# Reshaping a minibinder on a CHRD domain-containing protein

The surface covered by this binder is made mostly of β-strands, with a loop at its edge, and it mixes nonpolar side chains with polar and charged ones. It belongs to a CHRD domain-containing protein from *Chryseobacterium lacus*, and the sequence shown may be a single domain of that protein. The binder is a helical miniprotein of 77 residues. All structures and outcomes here are computed predictions, and none comes from an experiment.

Target: MKRINTSAKKVRIGLLLMLTAAVGVWSSCKERDEDPNESVSVLFNVTGSPGVQLKAVVTQIGTVQGTVYNFTPPGNTWSSQPQIIDTSVGAVHLSMTGQGASADSRAVLSIWINGEKKTSDTVKGINLMGKSVVSFLK

Starting binder: MSEKLREKLERVAKESDDIIDKAAAYVALGEAPITFLKGLLYPSFSKEERKRIAKRIEELLEYPDEYAKEMIKILLQ

At the outset, the binder's second helix lies against target Asn127, Met129, Gly130 and Lys131. Its third helix crosses the strands bearing target Ala56, Val58, Gln60 and Ser95 through Thr97. Substitutions always refer to the binder, and each mutant is built from and compared with the working design, the best one so far.

## The leucines of the third helix

Leu41Ala is predicted to impair binding. The original leucine rests against target Met129, whereas the alanine mutant cannot be placed reliably on the target. Alanine probably has too little reach to keep this nonpolar contact, and Leu41 stays.

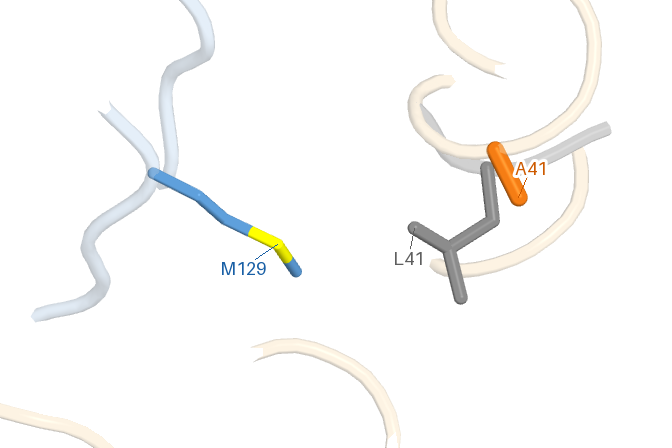
Leu41Ala beside target Met129, with the old side chain in gray, the new one in orange and target residues in blue. These views use one predicted model apiece and draw its polar contacts as dashes; some don't hold up in repeat predictions, and the text doesn't count them.

Leu40Asn is predicted to be severely damaging. Leu40 nestles among target Ala56, Val58, Met96 and Thr97, and with asparagine the calculation finds no dependable docking arrangement. The side chains are similar in size, so polarity is the likely problem: burying an amide is costly unless hydrogen-bond partners replace the water it gives up.

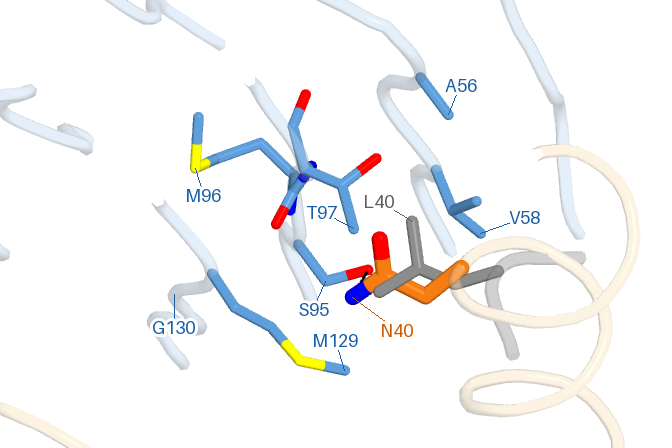
Leu40Asn with target Ala56, Val58, Ser95, Met96, Thr97, Met129 and Gly130.

## The third helix near target Val58 and Tyr69

Gly39Ala + Pro43Ala is predicted to improve binding greatly. Gly39 makes a backbone hydrogen bond to target Tyr69, which Ala39 trades for contact with target Val58. Pro43 only grazes Tyr69, while Ala43 settles against it. Nearby, binder Phe36 gains contact with target Val58 and Gln60, and binder Thr35 exchanges its packing on Gln60 and Gln65 for a backbone hydrogen bond to Gln65. Binder Phe45 loses touch with target Met129.

Alanine suits a helix better than flexible glycine or kink-forming proline, so a steadier, better-seated helix is a plausible explanation. Neither substitution can be credited alone, and both enter the working design.

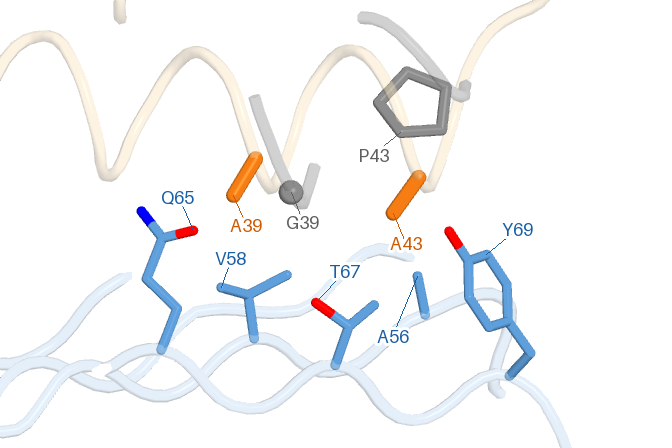
Gly39Ala + Pro43Ala with target Ala56, Val58, Gln65, Thr67 and Tyr69.

The calculation strongly disfavors Ala23Leu + Ser44Ala. In the working design, Ala23 of the second helix touches target Met129. Ser44 of the third lies against target Thr97, hydrogen-bonds to it, and makes a backbone hydrogen bond to target Lys55. The mutant has no trustworthy bound model. Leucine may crowd Met129, or the missing serine hydroxyl may matter, but the pair does not separate these possibilities.

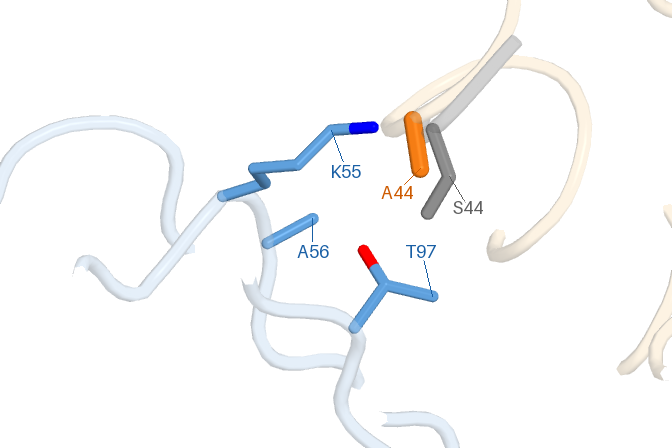
Ser44Ala with target Lys55, Ala56 and Thr97.

Ala39Leu underperforms by a wide margin in silico. Leucine keeps alanine's contact with target Val58 and extends to Gln65, while binder Thr35 now bonds to Gln65 without the earlier backbone link. The contacts alone hardly explain so large a drop. One reading is that the helix sits close enough to the strands to admit a methyl group here, but not a branched chain.

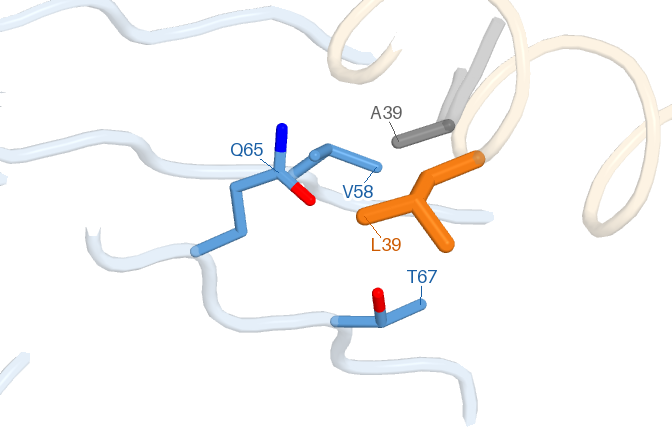
Ala39Leu with target Val58, Gln65 and Thr67.

Ala39Leu + Ala43Asp is predicted to be highly deleterious. The binder shifts on the target, bringing Leu39 against Val58, Ser95, Met96 and Thr97. Asp43 keeps the contact with target Tyr69 and adds a hydrogen bond. Binder Lys14 and Lys22 form hydrogen bonds to the backbone of target Lys124, and binder Pro33 meets target Lys131. However, binder Phe36 leaves Val58 and Gln60, and Thr35 loses its backbone bond to Gln65.

New contacts in a displaced binder need not mean a better fit. Since Ala39Leu alone is already strongly disfavored, little can be concluded about the aspartate, and both alanines remain.

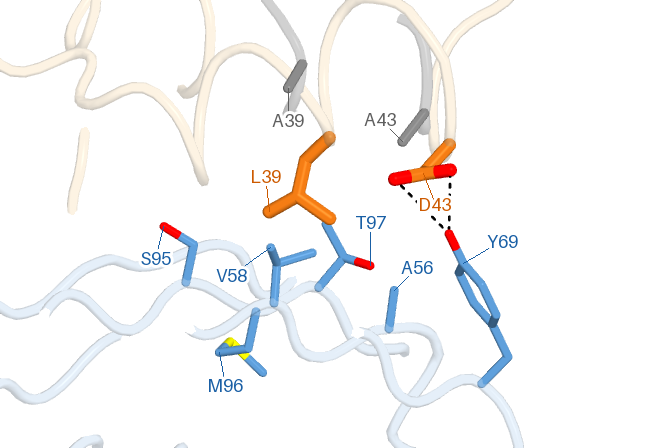
Ala39Leu + Ala43Asp, with the old binder laid onto the new pose, beside target Ala56, Val58, Tyr69, Ser95, Met96 and Thr97.

## Polar contacts around the rim

Asp17Thr + Ser44Glu is predicted to impair binding sharply. Asp17, in a binder loop, makes a backbone hydrogen bond to target Asn127, and Ser44 has its links to target Lys55 and Thr97. No convincing complex emerges for the mutant. Glutamate may be too long and too charged for the serine's place, though the loop substitution could also be responsible. Both mutants lacking Ser44 fare badly, which suggests a role for it without proving one.

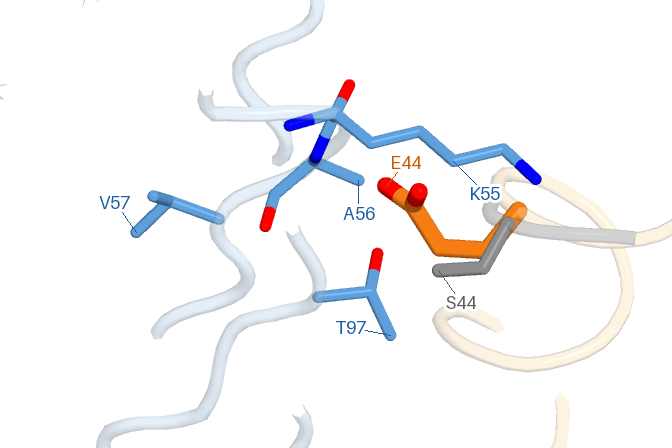
Ser44Glu, with the mutant laid onto the earlier design's pose, beside target Lys55, Ala56, Val57 and Thr97.

Thr35Ser is predicted to be neutral. At this third-helix position, serine preserves the backbone hydrogen bond to target Gln65 and adds a hydrogen bond to target Gln60. Threonine's methyl group appears dispensable, and the extra bond brings no evident gain. The working design keeps threonine.

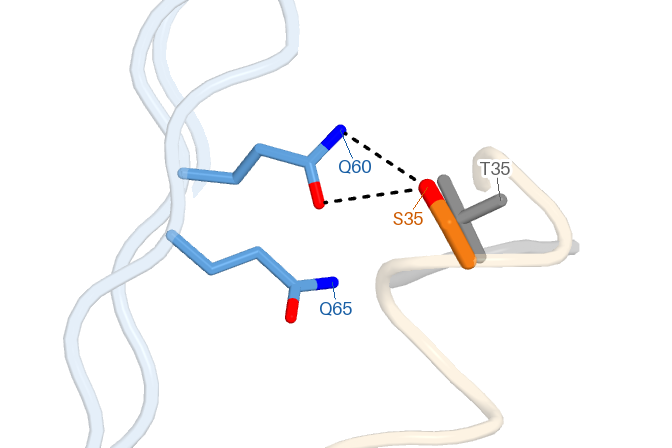
Thr35Ser with target Gln60 and Gln65.

## The patch around target Gln60 and Ser95

Lys22Asn + Phe36Ala is disfavored by the calculation. In the second helix, Asn22 retains lysine's contact with target Asn127 and adds a hydrogen bond. In the third, Phe36 spans target Val58, Thr59, Gln60, His93, Leu94 and Ser95, whereas Ala36 offers only a backbone hydrogen bond to Gln60. Binder Tyr26 also loses its hydrogen bond to the backbone of target Met129. Removing the broad ring is the likelier cause, although the substitutions are not examined separately.

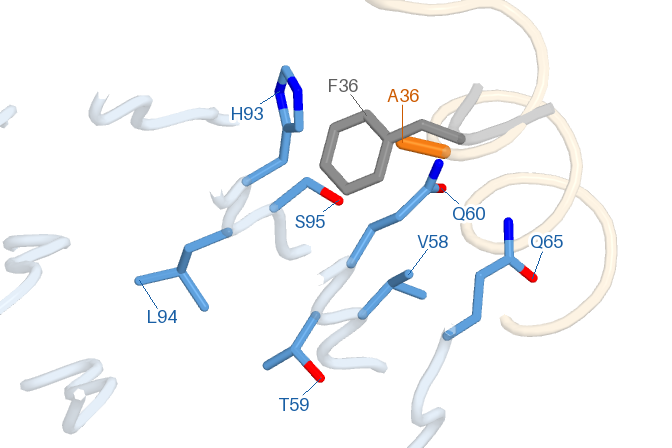
Phe36Ala with target Val58, Thr59, Gln60, Gln65, His93, Leu94 and Ser95.

Phe36His is predicted to be beneficial. Histidine covers the same target residues as phenylalanine, and adds a hydrogen bond to Ser95 and a backbone hydrogen bond to Gln60. This patch is partly polar, so a flat ring carrying nitrogen atoms probably suits it better than a hydrocarbon ring. His36 joins the working design.

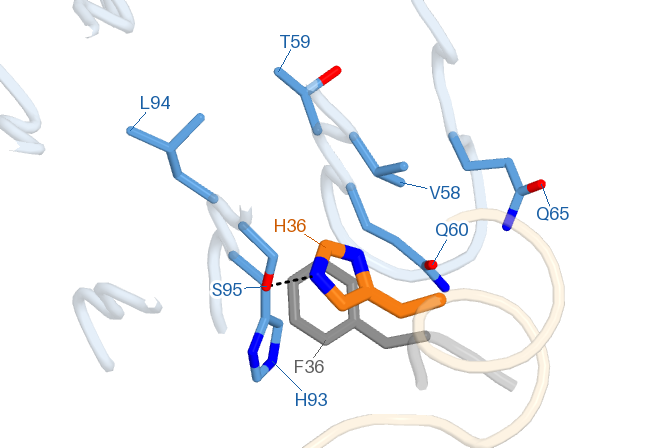
Phe36His with target Val58, Thr59, Gln60, Gln65, His93, Leu94 and Ser95.

## The flanks and the binder's outer surface

Ala32Glu leaves predicted binding essentially unchanged. Ala32, in the loop before the third helix, just brushes target His93. Glutamate hydrogen-bonds to that histidine and lies along target Lys131, forming a salt bridge with it. Such pairings at an exposed edge compete with water, which may be why they yield no net benefit. The substitution is not kept.

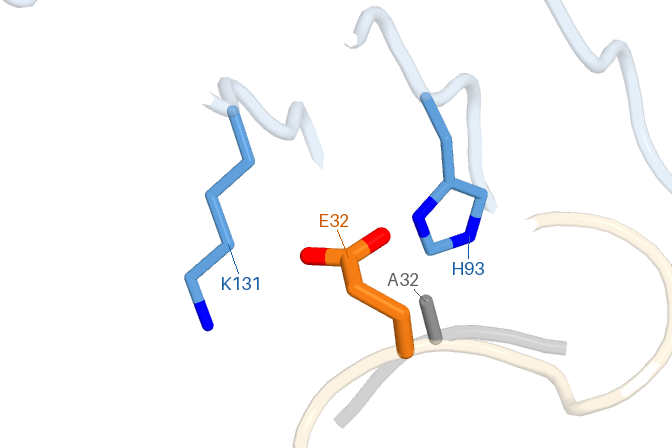
Ala32Glu with target His93 and Lys131.

Ser46Thr is predicted to be tolerated, with no real gain. Neither residue makes lasting contact with the target from this loop after the third helix, so the added methyl group has no obvious partner. Serine stays.

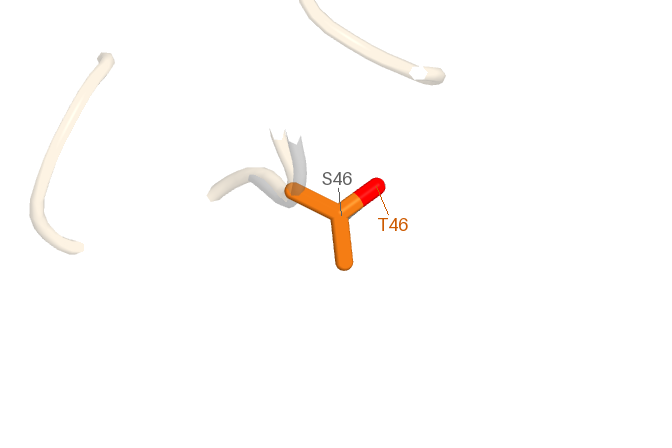
Ser46Thr, with no target residue close enough to be drawn.

Tyr26Phe performs about as well as the working design in silico. In the current model, this second-helix tyrosine lies over target Met129 and Lys131, and phenylalanine does the same while also touching Gly130. The ring seems to matter more than the hydroxyl, whose bond to the Met129 backbone appears only in some models. Tyrosine is retained.

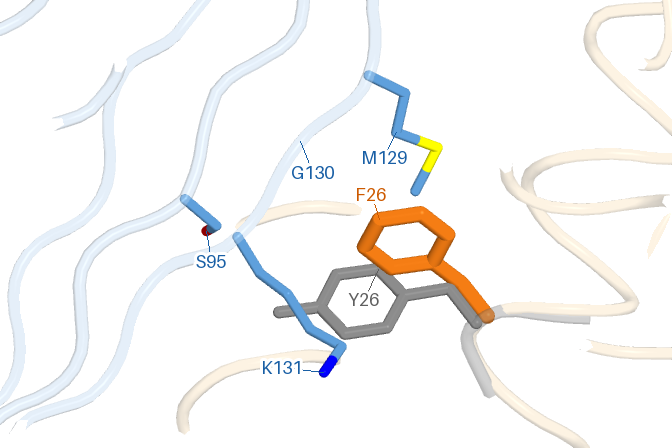
Tyr26Phe with target Ser95, Met129, Gly130 and Lys131.

The calculation is indifferent to Arg52Lys. This position in the fourth helix has no persistent target contact with either residue, and the swap conserves the positive charge. The working design is unchanged.

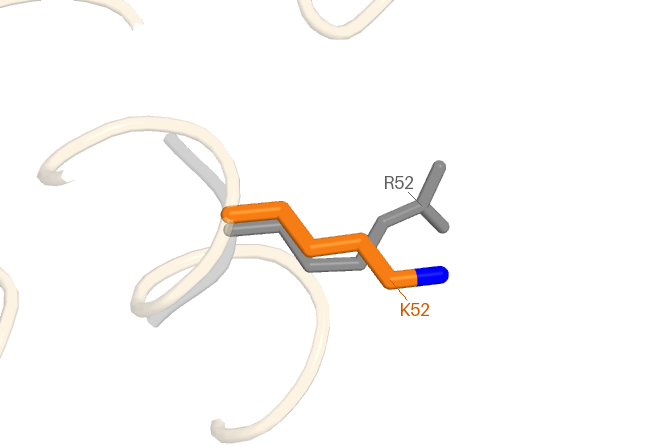
Arg52Lys, with no target residue close enough to be drawn.

## The third helix between target Gln60 and Lys131

Leu37Trp is predicted to be advantageous. Leu37 does not consistently reach the target, but tryptophan lies against target Met129 and Lys131. Binder Leu40 also regains contact with target Ala56, while His36 gives up target Thr59. The large indole probably fills space that leucine leaves open, and its face suits both methionine and the hydrocarbon stem of lysine. Trp37 is carried forward.

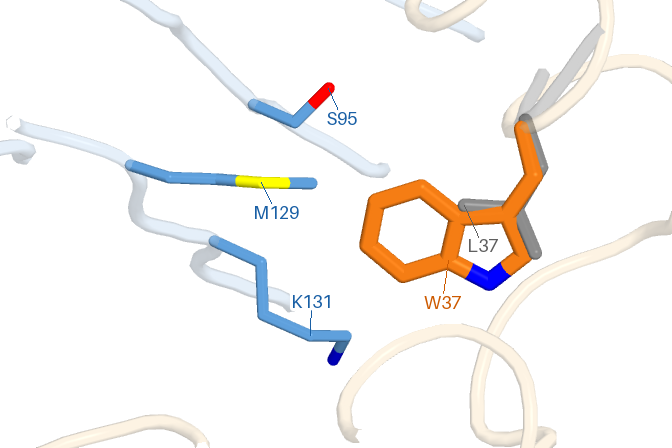
Leu37Trp with target Ser95, Met129 and Lys131.

His36Arg is predicted to weaken binding substantially. Arginine keeps the backbone hydrogen bond to target Gln60 and still touches His93 and Ser95. It loses histidine's other hydrogen bonds to Gln60 and Ser95, along with the packing on Val58, Gln60 and Leu94. Binder Tyr26 also slips off target Gly130. Polarity alone is apparently insufficient, since a long, flexible, charged chain does not reproduce the fit of a compact ring. His36 stays.

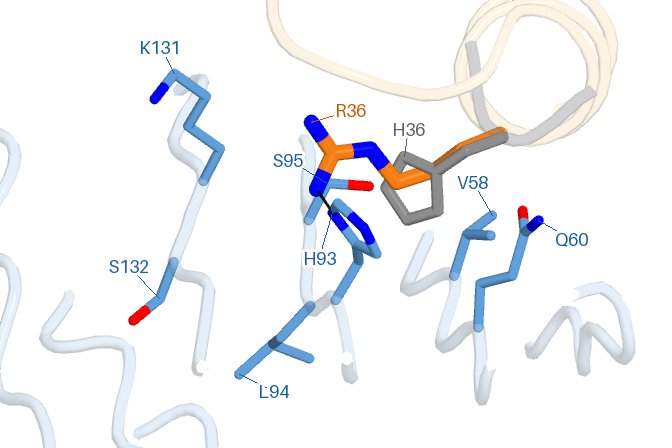
His36Arg with target Val58, Gln60, His93, Leu94, Ser95, Lys131 and Ser132.

## What this surface asks of a binder

The best design carries Phe36His + Leu37Trp + Gly39Ala + Pro43Ala. It is predicted to bind far better than the starting binder, and its interface is modelled with confidence.

Final binder: MSEKLREKLERVAKESDDIIDKAAAYVALGEAPITHWKALLYASFSKEERKRIAKRIEELLEYPDEYAKEMIKILLQ

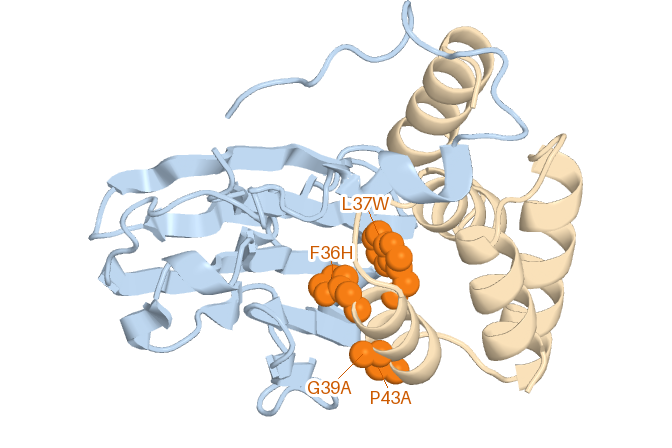
The whole final complex, with the target in pale blue, the binder in pale orange and the side chains that differ from the start as orange spheres.

The predictions favor an interface carried by the binder's third helix. Position 36 does best with a ring that can also hydrogen-bond to target Gln60 and Ser95, and position 37 with a large aromatic that reaches target Met129 and Lys131. Leucine is preferred at 40, over target Ala56, Val58 and Thr97, and at 41. Alanines at 39 and 43 are favored as a pair. The second helix supports this core with Ile19, Ala23 and either tyrosine or phenylalanine at 26 around target Met129.

The calculations argue against bulk at binder position 39, a polar amide at 40, truncation at 41 and arginine at 36. Keeping Ser44 beside target Thr97 is prudent, as is keeping Asp17 and Ala23, although the evidence comes only from paired substitutions. Extra polar contacts at the rim and conservative swaps away from the target bring no predicted gain.